Nanobody substitutions against ribosomal protein uS8

The target is uS8, a protein of the small ribosomal subunit. Its sequence is: MVMTDPIADMLTRIRNANMVRHEKLEIPASKLKREIAEILKREGFIRDVEFVEDSKQGIIRVFLKYGQNNERVITGLKRISKPGLRVYAKSNEVPRVLNGLGIAIISTSQGVLTDKEARAKQAGGEVLAYVW

The starting nanobody is: QVQLQESGGGLVQPGGSLRLSCAASGSISSGYAMGWYRQAPGKQREQVATINSVGRTLYADSVKGRFTISRDNAKNTVYLQMNSLKPEDTAVYYCNAVKYDDPLGKPSSWGQGTQVTVSS

Backbone model:
């Protein structure tokens, strides 16, 4: 079976683990998935991320983050650009997610950036996902 | 829908402090991100601070380090602690709410506003 959207798979694994309040989850690694995970960490949506070498492509281990009363820190994840229907935007065309508390993740010529970082660098690109 | 009422505004000298409150008529605990906006005469309404149900916050650069947003979900209340106030903070301050299930939507509720005046 061919994996047609590895980013959607990553987001689904995170959503499922987050919904049931798992402490961590594992995702087959790739360069793009590692960059997305690092954004989630530096933006405070996840507690931590580890990259674990194996005999294949490696494993991303994501440590989920919960607030007081075990509330989910990630309240939503949405895949935007998909194989078969790509979505691109200029840096000033990306909408604000949850009044700025959320982020858009954008693949640009200057790297994988948040909407805020992309605006600061005036870099547009492929809108991969919203997280909030 | 959720009804919001701001309070705590007033006249204060530069360098002073005020604490604004936003009381909600319905539960805001898990369904809304809450925010404070302000509008000075002749200017557009601008975002001041926002907070979600787990305490993730965002501040405008002009208030960062001086203002603190907090929320008490048990009391359905959001606070804005304003320290080191400047004349340019003079505005009507509004509270709002945005639903998590419509994160790109416009705020679904606004309060009537509370006046903050900072003058020597």
């Amino acid at each position: 079976m061919v994996m047609t959207d590895p980013i959607a798979d990553m987001l689904t694994r995170i959503r499922n683990a987050n919904m049931v309040r798992h402490e961590k989850l594992e995702i087959p690694a790739s360069k793009l998935k590692r960059e997305i995970a690092e954004i989630l960490k530096r933006e405070g949506f996840i507690r931590d991320v580890e990259f674990v070498e194996d005999s294949k492509q490696g494993i991303i281990r994501v440590f989920l983050k919960y607030g007081q009363n075990n509330e989910r820190v990630i309240t939503g994840l949405k895949r935007i650009s998909k194989p078969g229907l790509r979505v691109y935007a200029k840096s000033n065309e990306v909408p604000r997610v949850l009044n700025g508390l959320g982020i858009a993740i954008i693949s640009t010529s200057q790297g994988v950036l948040t909407d805020k970082e992309a605006r600061a660098k005036q870099a547009g690109g492929e809108v991969l996902a919203y997280v909030w | 829908q959720v009804q919001l009422q701001e309070s705590g505004g007033g006249l204060v000298q530069p360098g002073g402090s005020l604490r604004l409150s936003c009381a909600a008529s319905g539960s805001i605990s898990s369904g809304y991100a809450m925010g404070w906006y302000r509008q000075a005469p002749g200017k557009q309404r601008e975002q001041v601070a926002t907070i979600n149900s787990v305490g993730r916050t965002l501040y405008a650069d002009s208030v960062k380090g001086r203002f603190t947003i907090s929320r008490d979900n048990a009391k359905n209340t959001v606070y804005l602690q304003m320290n080191s106030l400047k004349p340019e903070d003079t505005a009507v301050y509004y509270c709002n709410a945005v639903k998590y299930d419509d994160p790109l939507g416009k705020p679904s509720s606004w309060g009537q506003g509370t006046q903050v005046t900072v003058s020597s």

The site centres on a target loop running from P95 to L101, flanked by E43 and F45, by E71 to T75, and by Y130 and W132. Nanobody numbering is sequential rather than by an antibody scheme. All structures and binding outcomes here are predictions from modelled interfaces, not measurements. Each trial modifies the working design, the best so far, and is compared with it.

Trial 1 makes S29Q in CDR1 and N52R and T57I in CDR2. S29 grazes target E71, while N52 and T57 graze target L101. The variant underperforms in silico and is dropped. The arginine hydrogen-bonds to target T75 and the V73 backbone and packs on L101, while I57 makes no steady contact. New bonds alone evidently need not improve a design.

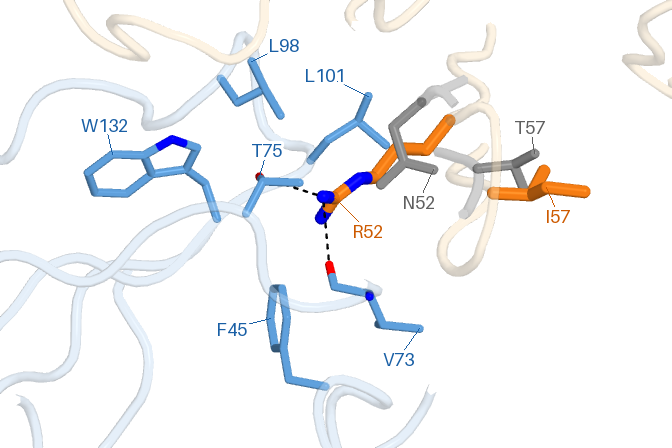
N52R and T57I near target V73, T75 and L101, with old side chains gray, new ones orange and target residues blue. Throughout, dashed lines are the polar contacts of just the one model drawn; the description keeps to bonds found in a majority of the models.

Trial 2 combines T50V in CDR2 with Y100F and P103D in CDR3. T50 rests on target L101. Y100 lies against target T75 and L98 and bonds through its backbone to W132, while P103 touches target L98 and W132 and shares a backbone hydrogen bond with L98. This design is expected to be a much weaker binder. No reliable pose emerges, so there are no new contacts to read. Putting a charge against hydrophobic side chains is one plausible cause.

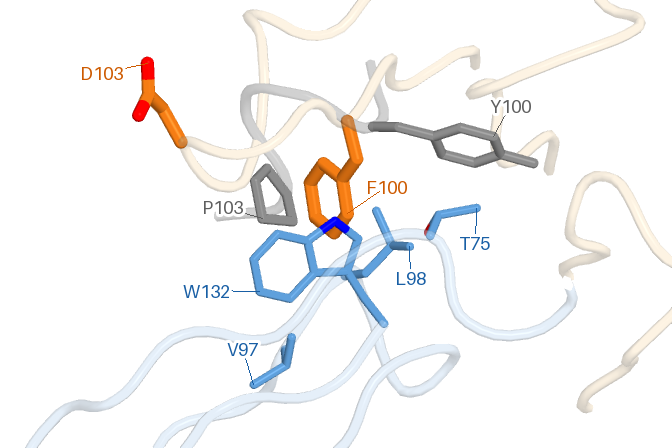
Y100F and P103D with target T75, L98 and W132.

Trial 3 is L58Y, at a CDR2 leucine that packs on target G100. It outperforms in silico and becomes the working design. The tyrosine keeps G100 and also reaches target R96, probably because its ring offers a longer, flatter surface for an arginine to lie against.

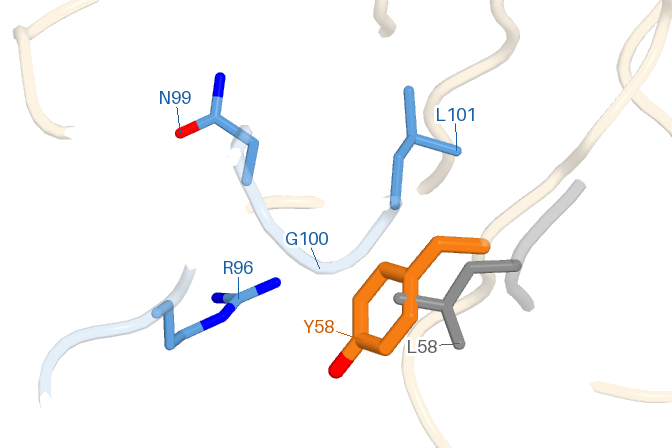
L58Y with target R96 and G100.

Trial 4 pairs Y58L with V98R and S108E in CDR3. Y58 covers target R96 and G100, V98 now only brushes target L98 and N99, and S108 has no steady partner. The result is expected to be a weaker binder, so the tyrosine stays. The new arginine packs on target L98 and N99 and hydrogen-bonds to N99, but that may not make up for the leucine losing R96.

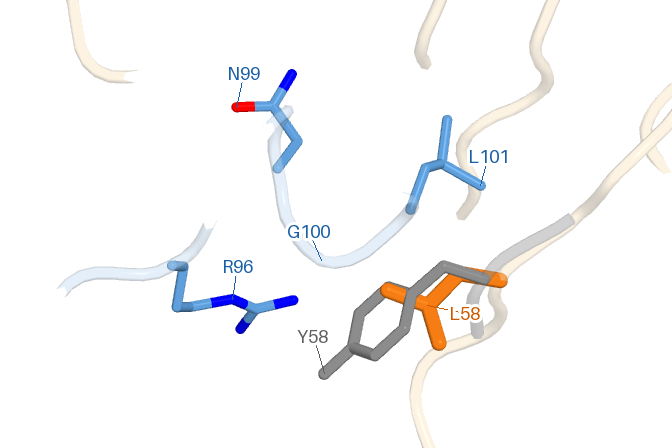
Y58L with target R96 and G100.

Trial 5 tests N52M alone, replacing an asparagine that just reaches target L101. In silico it underperforms, although the methionine packs on target T75, L98 and L101. Both long replacements here add contacts in poorer designs, which suggests that the position suits a smaller residue.

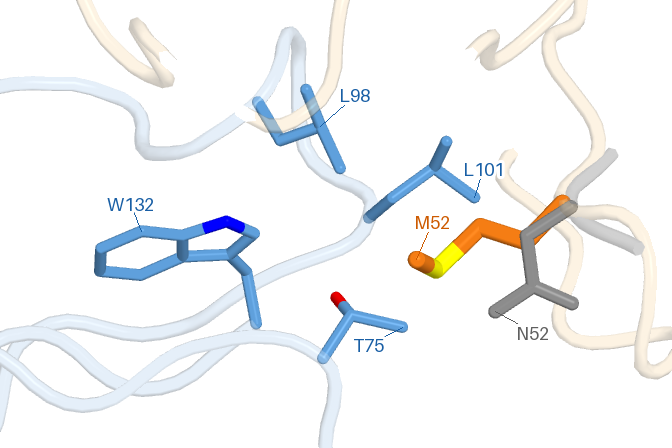
N52M with target T75, L98 and L101.

Trial 6 isolates S108E, where the serine has no lasting target contact. Predicted binding is about the same, and the substitution is not kept. The glutamate finds no partner either, consistent with a side chain facing solvent.

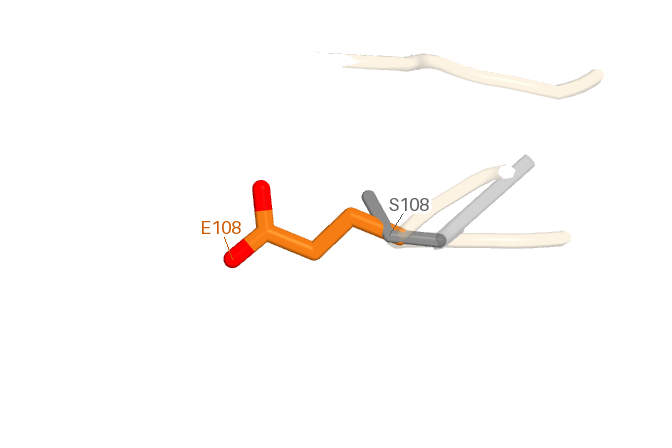
S108E, with no target residue close enough to draw.

Trial 7 brings together T57N, L104I and S108E. T57 skims target L101, L104 in CDR3 sits on target P95, V97 and Y130, and S108 is free. The combination is expected to be a stronger binder, and all three substitutions carry forward. N57 and E108 add no contacts, and I104 only grazes target N99. However, binder P103 trades its packing on target L98 for Y130, and binder G105 gains a backbone hydrogen bond to target N99. The branched isoleucine may reseat the loop, but no single substitution can take the credit.

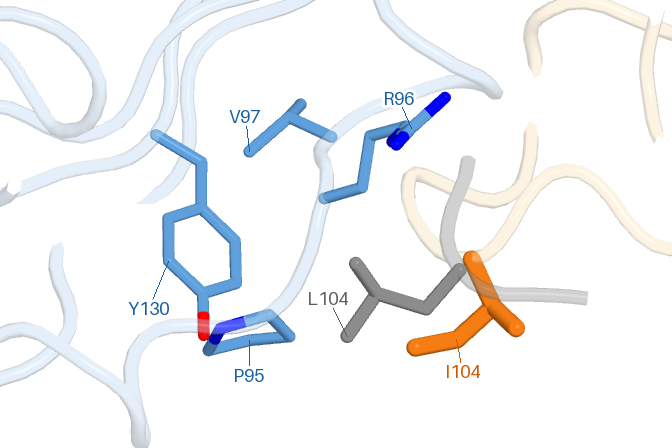
L104I with target P95, V97 and Y130.

Trial 8 introduces S30G, S53N and Y100W. Both serines lightly touch target E71, and Y100 holds target T75, L98 and W132. The design underperforms by a wide margin in silico. G30 leaves the target, and N53 brushes E71 and T75. The tryptophan keeps L98 but loses T75 and the backbone bond to W132, so the larger ring may fit poorly.

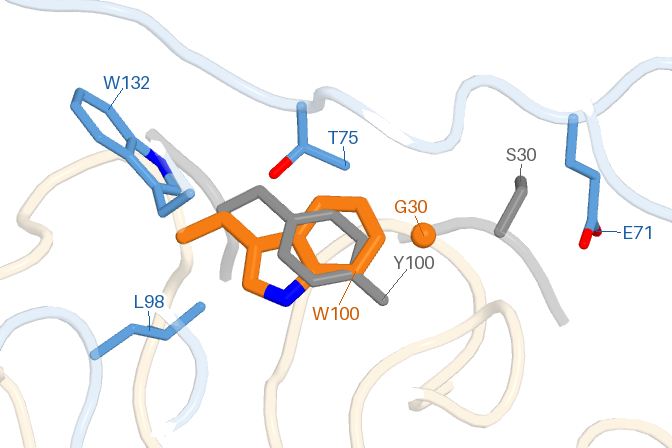
Y100W and S30G with target E71, T75, L98 and W132.

Trial 9 makes Y58L alone, where the tyrosine now hydrogen-bonds to target R96 besides packing on it and G100. A weaker binder is expected. Leucine retains only G100, and binder R56 loses its salt bridge to target E43 and its packing on L101. Together with trial 3, this suggests that reaching R96 helps.

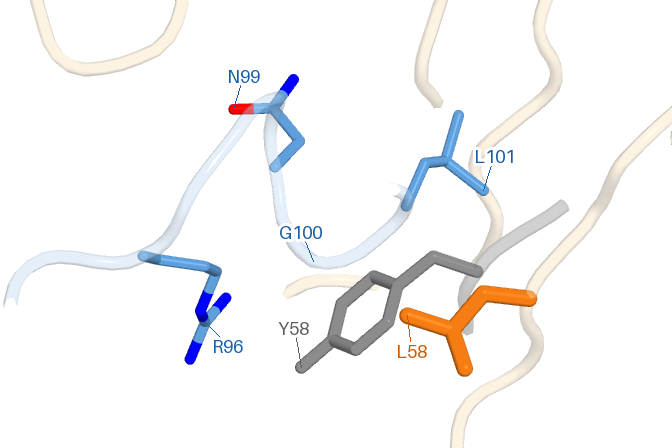
Y58L with target R96 and G100.

Trial 10 makes Y58L along with M34I and N57T. Y58 engages target R96 and G100, M34 in CDR1 has no steady contact, and N57 grazes target L101. The variant performs about equally in silico, and the working design stands. R96 is again lost, while binder N52 gains packing on target L101. The companion substitutions seem to offset the loss, though their own contacts do not show how.

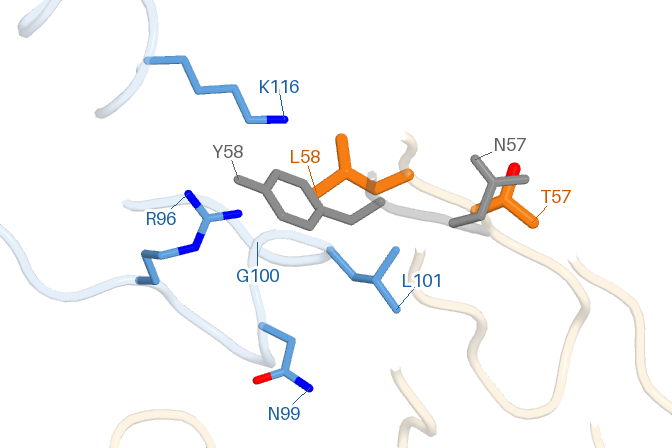
Y58L and N57T with target R96, G100 and L101.

Trial 11 is K99R, at a CDR3 lysine in marginal contact with target L98. It is expected to be a far weaker binder. The arginine is just as marginal, but in CDR2, V54 loses target V73, R56 loses its packing on target L101, and Y58 loses its bond to target R96. Although charge is conserved, the bulkier tip may shift how the nanobody sits.

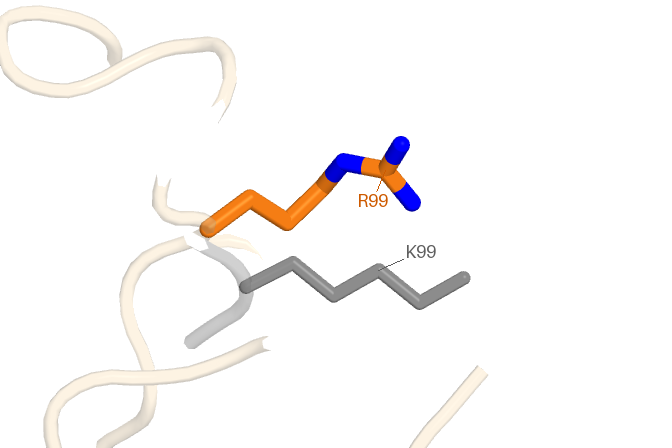
K99R, with no target residue near enough to show.

Trial 12 combines S29D, S53Q and Y100F. The serines graze target E71, and Y100 contacts target T75, L98 and W132. This variant underperforms badly in silico. Yet phenylalanine preserves the tyrosine's contacts, and Q53 packs on target E71 and bonds to the R72 backbone. D29 has no steady contact. Repulsion between it and E71, or loss of the tyrosine hydroxyl, could matter, but the contacts do not settle the cause.

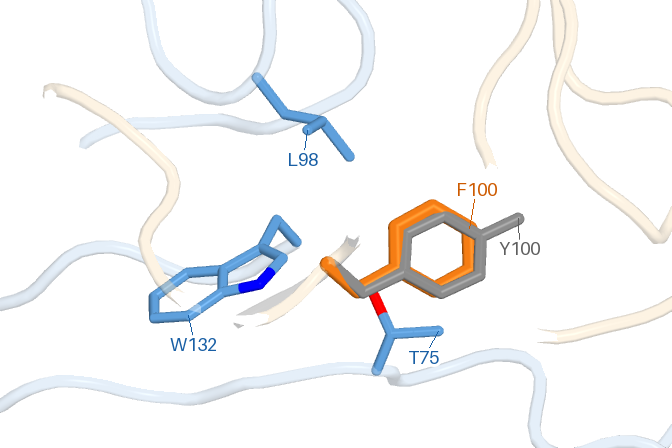
Y100F with target T75, L98 and W132.

Trial 13 makes Y58L, V98R and D101E. Y58 holds target R96 and G100, V98 brushes target L98 and N99, and D101 in CDR3 has no steady partner. The design outperforms in silico, and all three are kept. L58 touches only G100 and E101 stays free, while the arginine packs on target L98 and N99 and hydrogen-bonds to N99. Binder A33 and P103 regain target L98, and I104 packs on target P95. Y58L and V98R also appeared in trial 4, so their effect seems to depend on the added T57N, L104I or D101E.

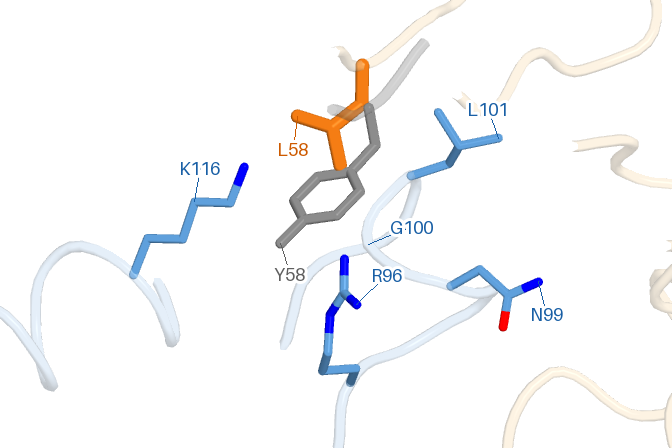
Y58L with target R96, G100 and L101.

Trial 14 applies I51F, P103G and I104A. I51 in CDR2 skims target L101, P103 engages target L98 and W132, and I104 now lies on target P95, V97 and Y130. The outcome is expected to be a much weaker binder, and no dependable pose is found. Glycine and alanine remove hydrophobic surface, and glycine probably loosens the loop, though I51F may contribute too.

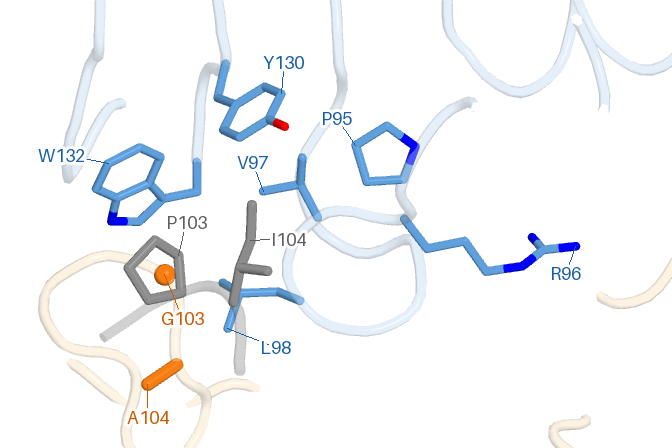
P103G and I104A with target P95, V97, L98, Y130 and W132.

Trial 15 makes I51L, S53D and N96D. I51 and S53 graze target L101 and E71 respectively, and N96 in CDR3 hydrogen-bonds to target N99. The variant underperforms in silico. L51 stays marginal, D53 loses E71, and both D96 and binder E108 lack their earlier positions' bonds to N99. Aspartate cannot donate a hydrogen bond as asparagine does, and at 53 it may be repelled by E71.

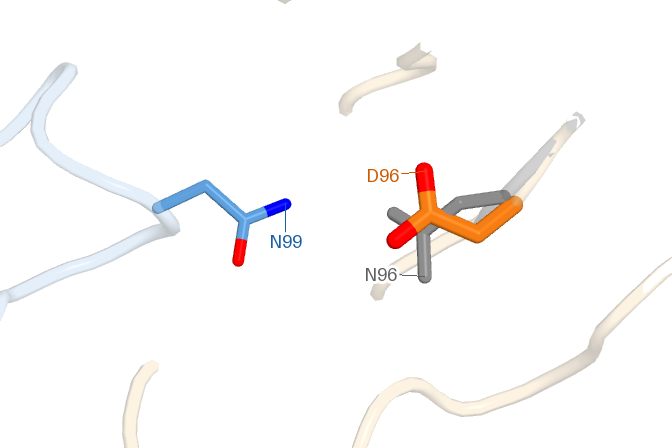
N96D with target N99.

Trial 16 tests P103S alone, replacing the proline that packs on target L98 and W132 and bonds to the L98 backbone. A far weaker binder is expected. Serine keeps W132 but loses L98 entirely, and the bonds from binder Q47 to target R96 and binder R98 to target N99 disappear. Proline's rigid, nonpolar ring probably both shapes the loop and supplies packing, which also fits trials 2 and 14.

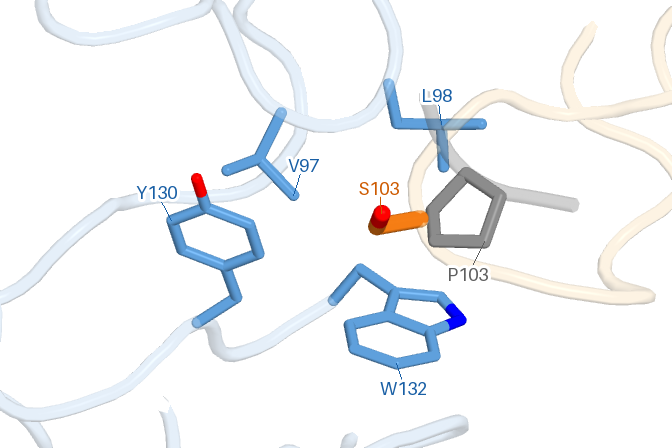
P103S with target L98 and W132.

The best design is that of trial 13, carrying T57N, V98R, D101E, L104I and S108E, with L58 as at the start. Its modelled interface is confident, and it is expected to be a much stronger binder than the starting nanobody. Its sequence is: QVQLQESGGGLVQPGGSLRLSCAASGSISSGYAMGWYRQAPGKQREQVATINSVGRNLYADSVKGRFTISRDNAKNTVYLQMNSLKPEDTAVYYCNARKYEDPIGKPESWGQGTQVTVSS

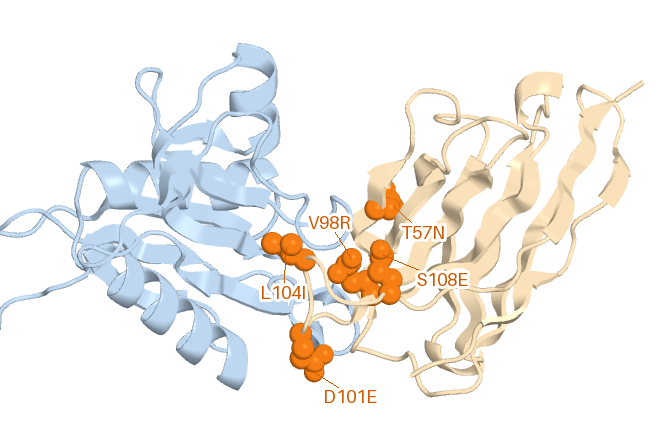
The final complex, with the target pale blue, the binder pale orange and side chains that differ from the start as orange spheres.

The predictions favor a binder that surrounds target L98 with nonpolar surface and offers target N99 hydrogen-bonding partners. Binder A33, R98, Y100 and P103 cover L98, while Q47, N96, R98 and E108 bond to N99 or its backbone. Proline at 103 has the clearest support. Tyrosine at 100 and a sizeable aliphatic residue at 104, against target P95, V97 and Y130, also look worth keeping, although they were only changed alongside other positions. In CDR2, T50 covers target L101, V54 meets target E71 and V73, and R56 reaches target F45 and the E43 and L101 backbones. Tyrosine at 58 is favored in single comparisons, but leucine serves in the best combination.

The predictions disfavor long side chains at binder position 52, arginine at 99 and small or polar replacements at 103. More tentatively, they disfavor tryptophan at 100, aspartate at 96 and acidic residues near target E71.